# Reviewing a minibinder against peptide deformylase

A histidine from the enzyme's metal-binding motif marks this site on peptide deformylase from Bacillota. It lies on a helix beside glycine-rich loops, with acidic stretches on either flank.

Target sequence: MSLRNIREMGDPVLEKRAKEITEVTPRIRALAADMLETMYDAGGVGLAAPQVGILRRIVVIDVTEEQDEPYTMLNPEIIEQDGEQTGYEGCLSVPGKLGEVTRPNRVVVRYNDLDMNEWEMEAEEFLARAICHELDHLDGHLYVEKVNGELHDASEFEENAEEGNGEEDKPEKRPE

Starting minibinder, 67 residues: SSEEPRELLEEMNSWALRLIKHRLMKQFSEEEQEEVSREAREVLEREGDEAKALRFAILKLLEMRGR

Co-folded model of the target and the binder:
Amino acid sequence: MSLRNIREMGDPVLEKRAKEITEVTPRIRALAADMLETMYDAGGVGLAAPQVGILRRIVVIDVTEEQDEPYTMLNPEIIEQDGEQTGYEGCLSVPGKLGEVTRPNRVVVRYNDLDMNEWEMEAEEFLARAICHELDHLDGHLYVEKVNGELHDASEFEENAEEGNGEEDKPEKRPE
Amino acid sequence: SSEEPRELLEEMNSWALRLIKHRLMKQFSEEEQEEVSREAREVLEREGDEAKALRFAILKLLEMRGR
Repeated sequence: MSLRNIREMGDPVLEKRAKEITEVTPRIRALAADMLETMYDAGGVGLAAPQVGILRRIVVIDVTEEQDEPYTMLNPEIIEQDGEQTGYEGCLSVPGKLGEVTRPNRVVVRYNDLDMNEWEMEAEEFLARAICHELDHLDGHLYVEKVNGELHDASEFEENAEEGNGEEDKPEKRPE
Repeated sequence: SSEEPRELLEEMNSWALRLIKHRLMKQFSEEEQEEVSREAREVLEREGDEAKALRFAILKLLEMRGR
């Protein structure tokens, strides 16, 4: 397993439609493993193959903080959806940004696992959001296309709100 | 008090909070990361709310960075 380079917004590969997988080769298995390791190392909850420069219809998703419930989905397709939820998303291909997106609250996704067994899985809330986000990548779409309002810089939340005893002229970094 | 960073974190879902926490954690040693994680688990056990535990971790990390 090895880390793969994550392609960033502006790279043409992120705008293309990925191709279906009809056979799970050793190369596809290696890709799936590399994608999981790459996703986990970057702190992501999902990764689609176009984000690592490969135009194949495979995504990996794990919305748990423990990083212990991975899904690897080949040729995933949302076959049902209902409800709505609005909340923030981030993307490893749009580093340092956060934006609000409205998604279905519930989806049923049909997909194949690495043994080409077919599954239909119902997902809600966080997992449903992640599924929608990753499947957009397979069709060449980034979440920024669907953001309600403004993109926020994640560094805005990394600012130190309290300056210690060592500052002479405190730069004003936070409004109060 | 209604400090601006705390107020903004209240608006963030788990996805955003985990991304922010991850970025901050990487600035610290593994020992420091484990300490914050242990304290955040205690908050999660007490409050039963992942978002609250994540906000606690973020605020703790910001405090530690400012030292």

Nothing here rests on a binding measurement; every structure and outcome is computed.

The binder's second helix sets Trp15 against target Val45, Phe126, His133 and their neighbours. Each candidate makes a few swaps in the binder and is compared with the working design, the best so far. Its swaps carry forward only if it beats that design.

## p.Asn13Thr, p.Arg18Tyr and p.Gly66Ser

This candidate is predicted to bind far less well than the working design. No reliable pose emerges. Binder Asn13 had hydrogen-bonded to the target backbone at Tyr88, and Arg18 at Val63 and Thr64, while Gly66 had no stable partner. Disturbing both polar anchors is a plausible cause.

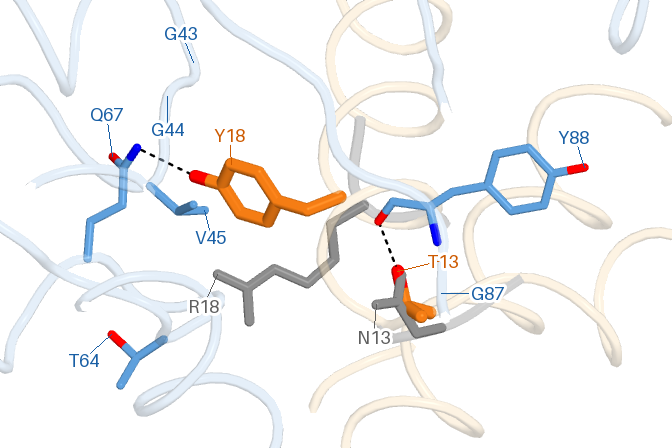
Binder p.Arg18Tyr and p.Asn13Thr near target Thr64 and Tyr88, with old side chains gray, new ones orange and target residues blue. Here and below, any dashes link polar atoms that lie close in one sampled model; some don't hold up in repeat predictions, and the text doesn't count them.

## p.Arg18Gly, p.Glu50Ala and p.Leu62Asp

With these swaps, the modelled complex is much weaker. Its arrangement is uncertain. Ala50 removes a charge that sat unfavorably near target Glu65, but glycine gives up the Arg18 side chain and tends to loosen helices. Asp62 also puts an acid where leucine rested on target Glu158.

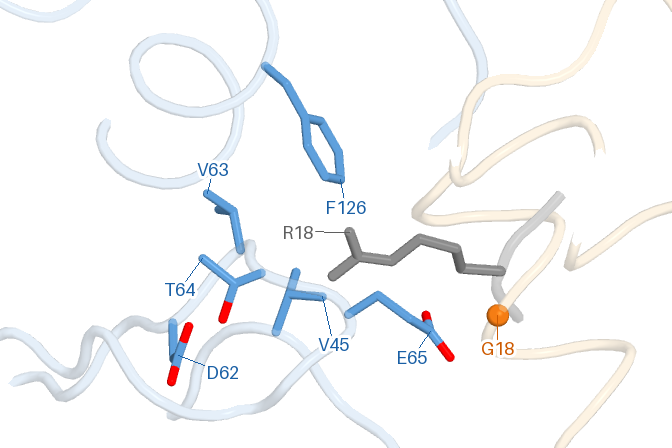
Binder p.Arg18Gly near target Val63, Thr64 and Glu65.

## p.Leu8Met, p.Arg18Tyr and p.Leu54Phe

For this candidate, predicted affinity is lower. Binder Met8 keeps target Phe157 and adds Asn160, and Phe54 leans on target Glu65. Tyr18 meets target Val45 and hydrogen-bonds to Gln67, giving up arginine's backbone bonds as the pose shifts. The new contacts apparently do not repay that loss.

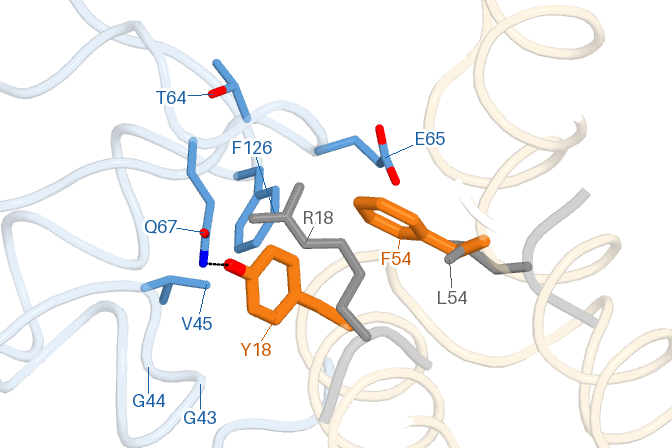
Binder p.Arg18Tyr and p.Leu54Phe near target Val45, Glu65 and Gln67.

## p.Glu50Met and p.Leu54Phe

Incorporating this pair is expected to reduce affinity. Binder Met50 relieves the like-charge pairing with target Glu65 but only grazes it, while Phe54 presses against it. The binder moves, and its Arg18 trades packing on target Thr64 and Glu65 for Val45. The added hydrophobic bulk may displace that arginine.

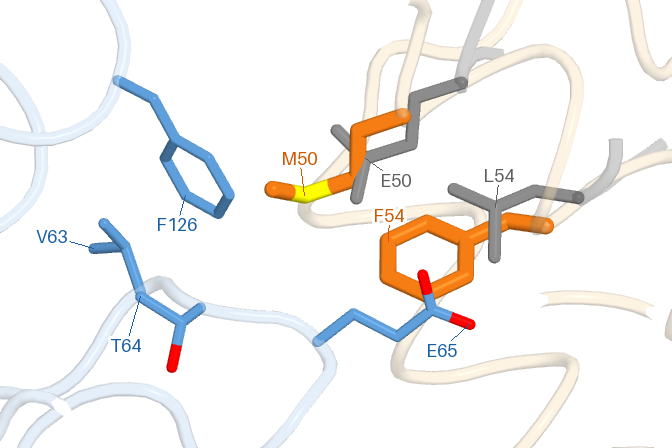
Binder p.Glu50Met and p.Leu54Phe near target Val63 and Glu65.

## p.His22Glu and p.Leu62Phe

The binder carrying these swaps falls far short of the working design in predicted binding. Its His22 had hydrogen-bonded to the backbone of target Ala42 and rested against Gly43; glutamate finds no lasting partner. In the shifted pose, binder Phe62 meets target Phe157 instead of Glu158. The lost histidine bond is a likely contributor, though it is not tested alone.

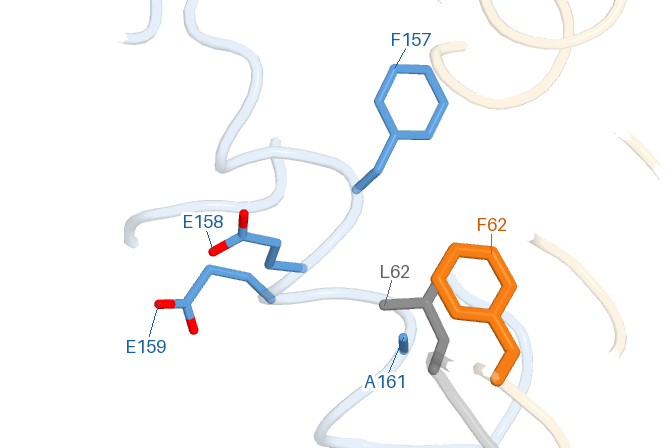
Binder p.Leu62Phe near target Phe157 and Glu158.

## p.Ala16Pro and p.Leu62Val

When these swaps are introduced, the predicted complex is much weaker. The binder has no dependable placement. Its Ala16 had fitted against target Tyr88 and Leu98, and Leu62 against Glu158. Proline lacks a backbone amide hydrogen and could distort the helix beside Trp15, while valine shortens the reach at position 62.

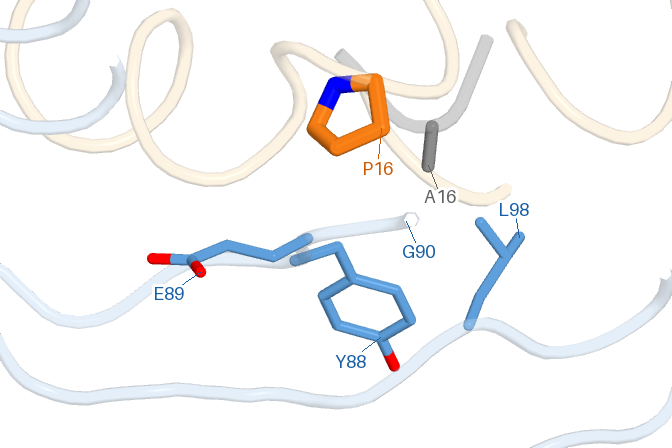
Binder p.Ala16Pro near target Tyr88 and Leu98.

## p.Trp15Tyr and p.Arg18His

Computed affinity for this candidate is far lower. Binder Tyr15 keeps much of the tryptophan's pocket but loses target Gly90 and His133. His18 touches target Glu65 and Phe126 without arginine's backbone bonds, and the shifted binder leaves target Leu98. Both replacements seem too short for their sites.

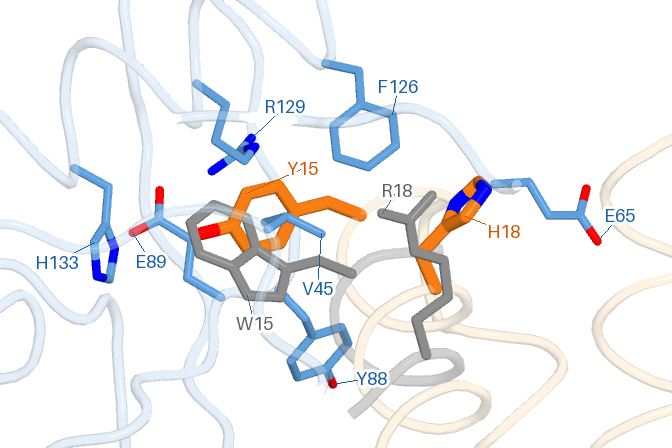
Binder p.Trp15Tyr and p.Arg18His near target Glu65, Phe126 and His133.

## p.Ser14Arg, p.Arg23Leu and p.Leu54Tyr

These swaps are predicted to reduce affinity. Binder Arg14 stays on target Phe126, and Tyr54 gains a hydrogen bond to target Glu65. Leu23 still touches target Glu158 but forfeits the salt bridge and the contact with Ala154. The pose shifts and binder Arg18 loses packing, so the missing charge may be only part of the cost.

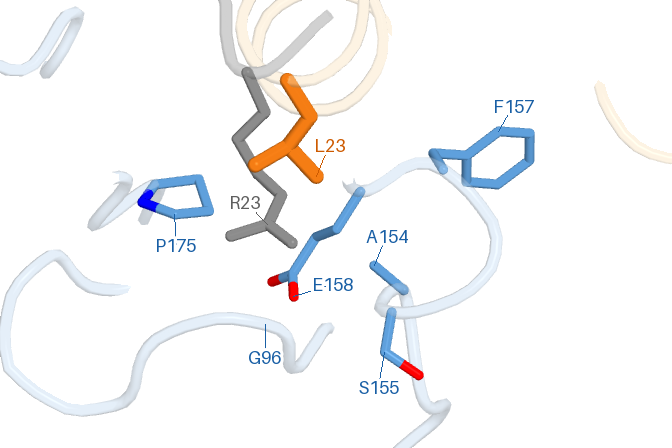
Binder p.Arg23Leu near target Ala154 and Glu158.

## p.Arg18Glu, p.Lys21Ala and p.Leu54Phe

This candidate badly underperforms the working design in modelled binding. No trustworthy pose is found. Ala21 cannot make the lysine's salt bridge to target Glu65, and Glu18 brings negative charge to the same acidic loop, where Phe54 offers no compensating charge. Repulsion is a reasonable inference.

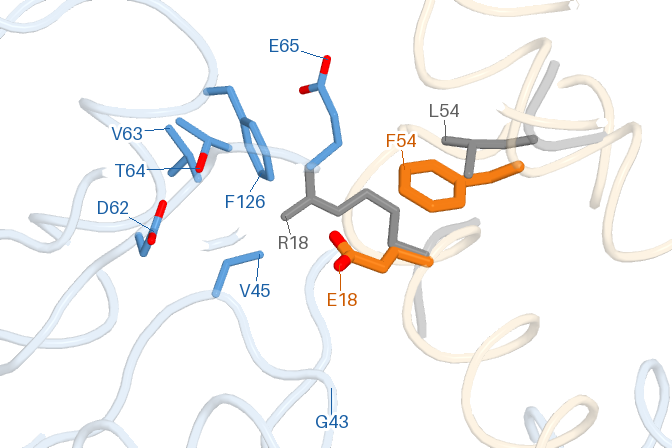
Binder p.Arg18Glu and p.Leu54Phe near target Thr64 and Glu65.

## p.Leu8Lys, p.Trp15Ala and p.Arg18His

With these swaps in place, the computed complex is far weaker. Binder Lys8 keeps leucine's contact with target Phe157, but Ala15 reaches only target Phe126 and His18 only Val45. An emptied pocket and the lost backbone bonds probably account for most of the drop.

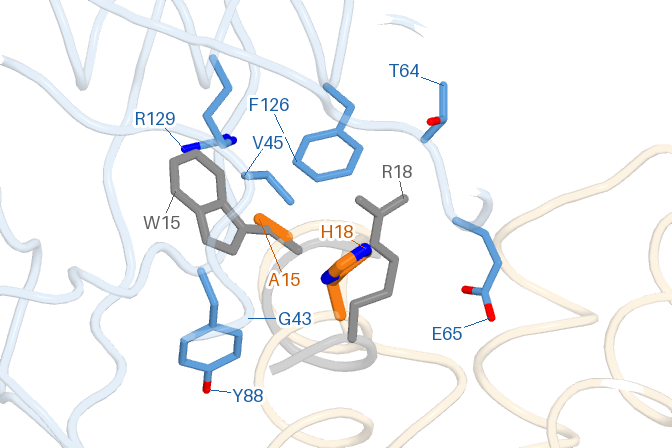
Binder p.Trp15Ala and p.Arg18His near target Val45 and Phe126.

## p.Met12Gln, p.Arg18Glu and p.Lys21Ser

Predicted affinity for this candidate is much lower. Its binding mode is unresolved. Polar glutamine replaces a methionine that lay against target Tyr88 and Phe157, while the other swaps again strip positive charge from beside target Glu65. Either change could be costly.

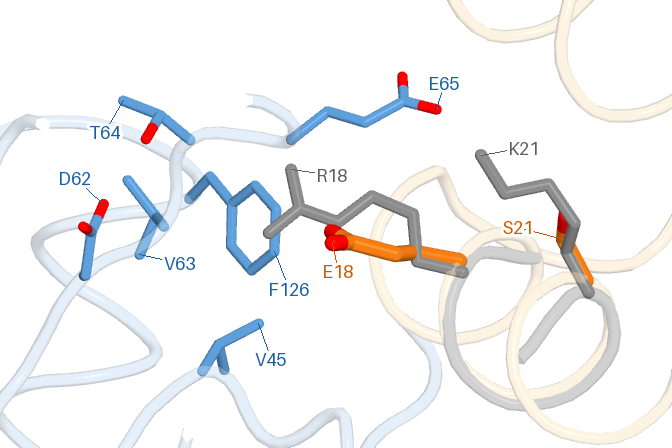
Binder p.Arg18Glu and p.Lys21Ser near target Thr64 and Glu65, with the candidate laid onto the earlier design's pose.

## p.Leu8Lys and p.Ala40Tyr

Incorporating this pair is expected to raise affinity. Binder Lys8 still lies against target Phe157, and its charge may suit the surrounding glutamates. Tyr40 extends from the third helix to target Glu65, which alanine did not reliably reach. Either swap could supply the gain, and both enter the working design.

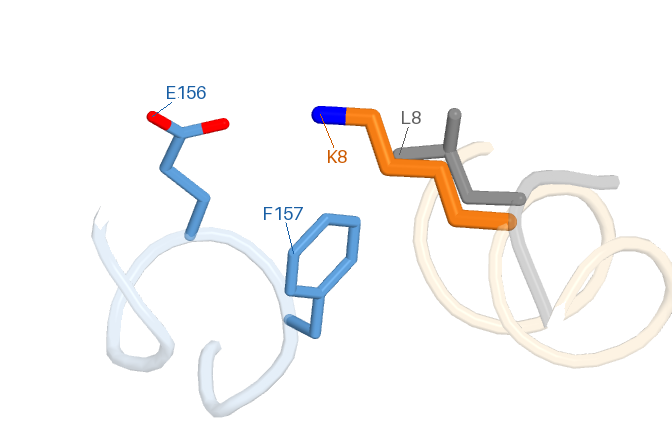
Binder p.Leu8Lys near target Glu156 and Phe157.

## p.Met12Leu, p.Ala16Gly and p.Leu54Lys

The binder with these swaps outperforms the working design in predicted binding. Its Leu12 preserves contact with target Tyr88 and Phe157, while Gly16 loses Leu98 and only brushes Tyr88. Lys54 forms a salt bridge with target Glu65, which leucine scarcely touched. Binder Lys8 leaves target Phe157 for a backbone bond at Glu156, and binder Arg18 gives up its bond to target Val63.

The new charge pair is an attractive explanation, though it is not isolated. All three swaps carry forward.

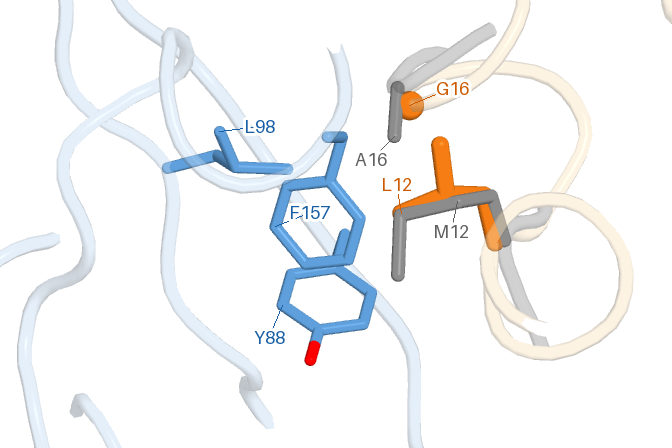
Binder p.Met12Leu and p.Ala16Gly near target Tyr88, Leu98 and Phe157.

## p.Lys8Thr, p.Tyr40Arg and p.Arg65Leu

When these swaps are made, the modelled complex is weaker. Binder Arg40 keeps target Glu65 and gains a salt bridge to Glu66. However, Thr8 trades the backbone bond at target Glu156 for contact with Gly164, and binder Leu65 loses the bond at target Glu158. The pose shifts, suggesting that the long basic side chains help hold this acidic stretch.

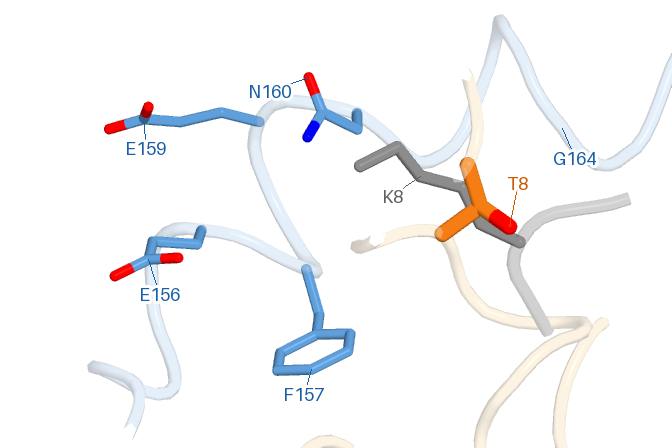
Binder p.Lys8Thr near target Glu156 and Gly164.

## p.Glu11Ile and p.Gly66Gln

This candidate's predicted affinity is about the same. Binder Ile11 settles on target Phe157, which glutamate only skimmed, and Gln66 reaches target Asn160. These added contacts bring no clear benefit, and the working design stands.

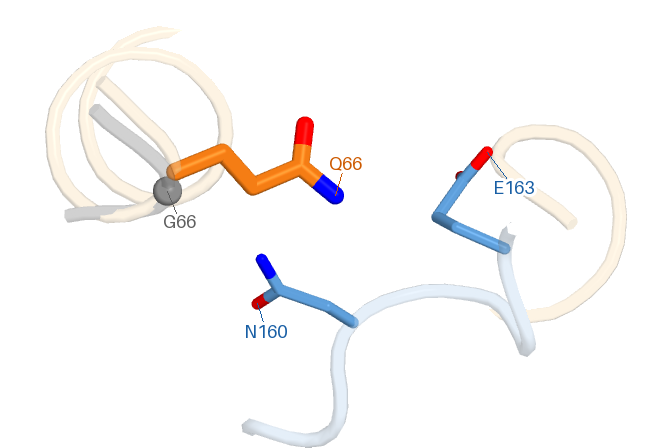
Binder p.Gly66Gln near target Asn160 and Glu163.

## p.Pro5Leu, p.Leu12Lys and p.Arg41Lys

Incorporating these swaps is predicted to cut affinity sharply. Binder Leu5 meets target Phe157 instead of Asn160, and Lys41 loses arginine's faint contact with target Glu66. Lys12 keeps target Tyr88 but exchanges Phe157 for Leu98, placing a charge among hydrophobic groups. That mismatch may matter, as may the lost bonds from binder Lys8 and Arg18 to the target backbone at Glu156 and Gly43.

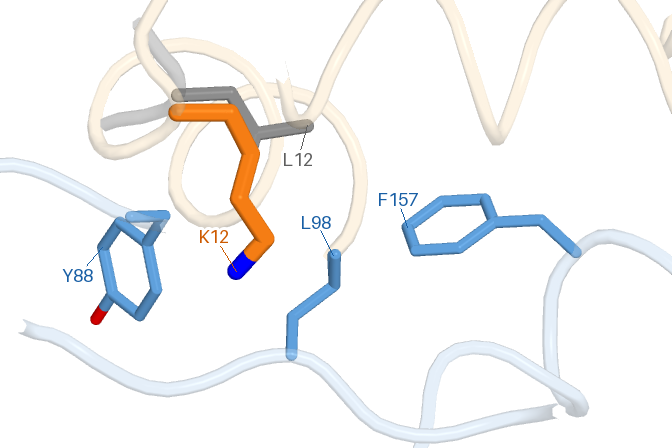
Binder p.Leu12Lys near target Tyr88, Leu98 and Phe157.

## The resulting design and what the target favors

The best design combines p.Leu8Lys, p.Met12Leu, p.Ala16Gly, p.Ala40Tyr and p.Leu54Lys. It is predicted to bind better than the start, with a confidently modelled interface.

Final sequence: SSEEPREKLEELNSWGLRLIKHRLMKQFSEEEQEEVSREYREVLEREGDEAKAKRFAILKLLEMRGR

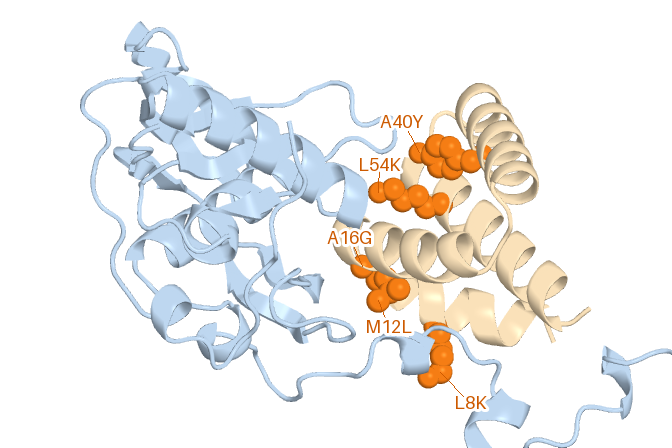
The whole final complex, with the target pale blue, the binder pale orange and side chains that differ from the start as orange spheres.

The predictions favor keeping binder Trp15 in the pocket lined by target Val45, Gly90, Phe126 and His133. They also favor Arg18, which now bonds to the target backbone at Gly43, Gly44 and Thr64 and pairs with Glu65. Every candidate replacing either residue fares worse, although always with other swaps. Binder Asn13 and His22 add backbone bonds at target Tyr88 and Ala42, and position 12 appears to need a hydrophobic side chain against target Tyr88 and Phe157.

The acidic flanks favor long basic side chains. Binder Lys21 and Lys54 pair with target Glu65, with Tyr40 packed alongside, while binder Lys8, Arg23 and Arg65 engage the target from Glu156 to Glu158.

On these predictions, avoid smaller residues at binder position 15, acids at 18, 22 or 62, polar residues at 12, proline at 16 and aromatics at 54. Each caution comes from combined swaps, but together they suggest that extra contacts seldom make up for a disturbed anchor.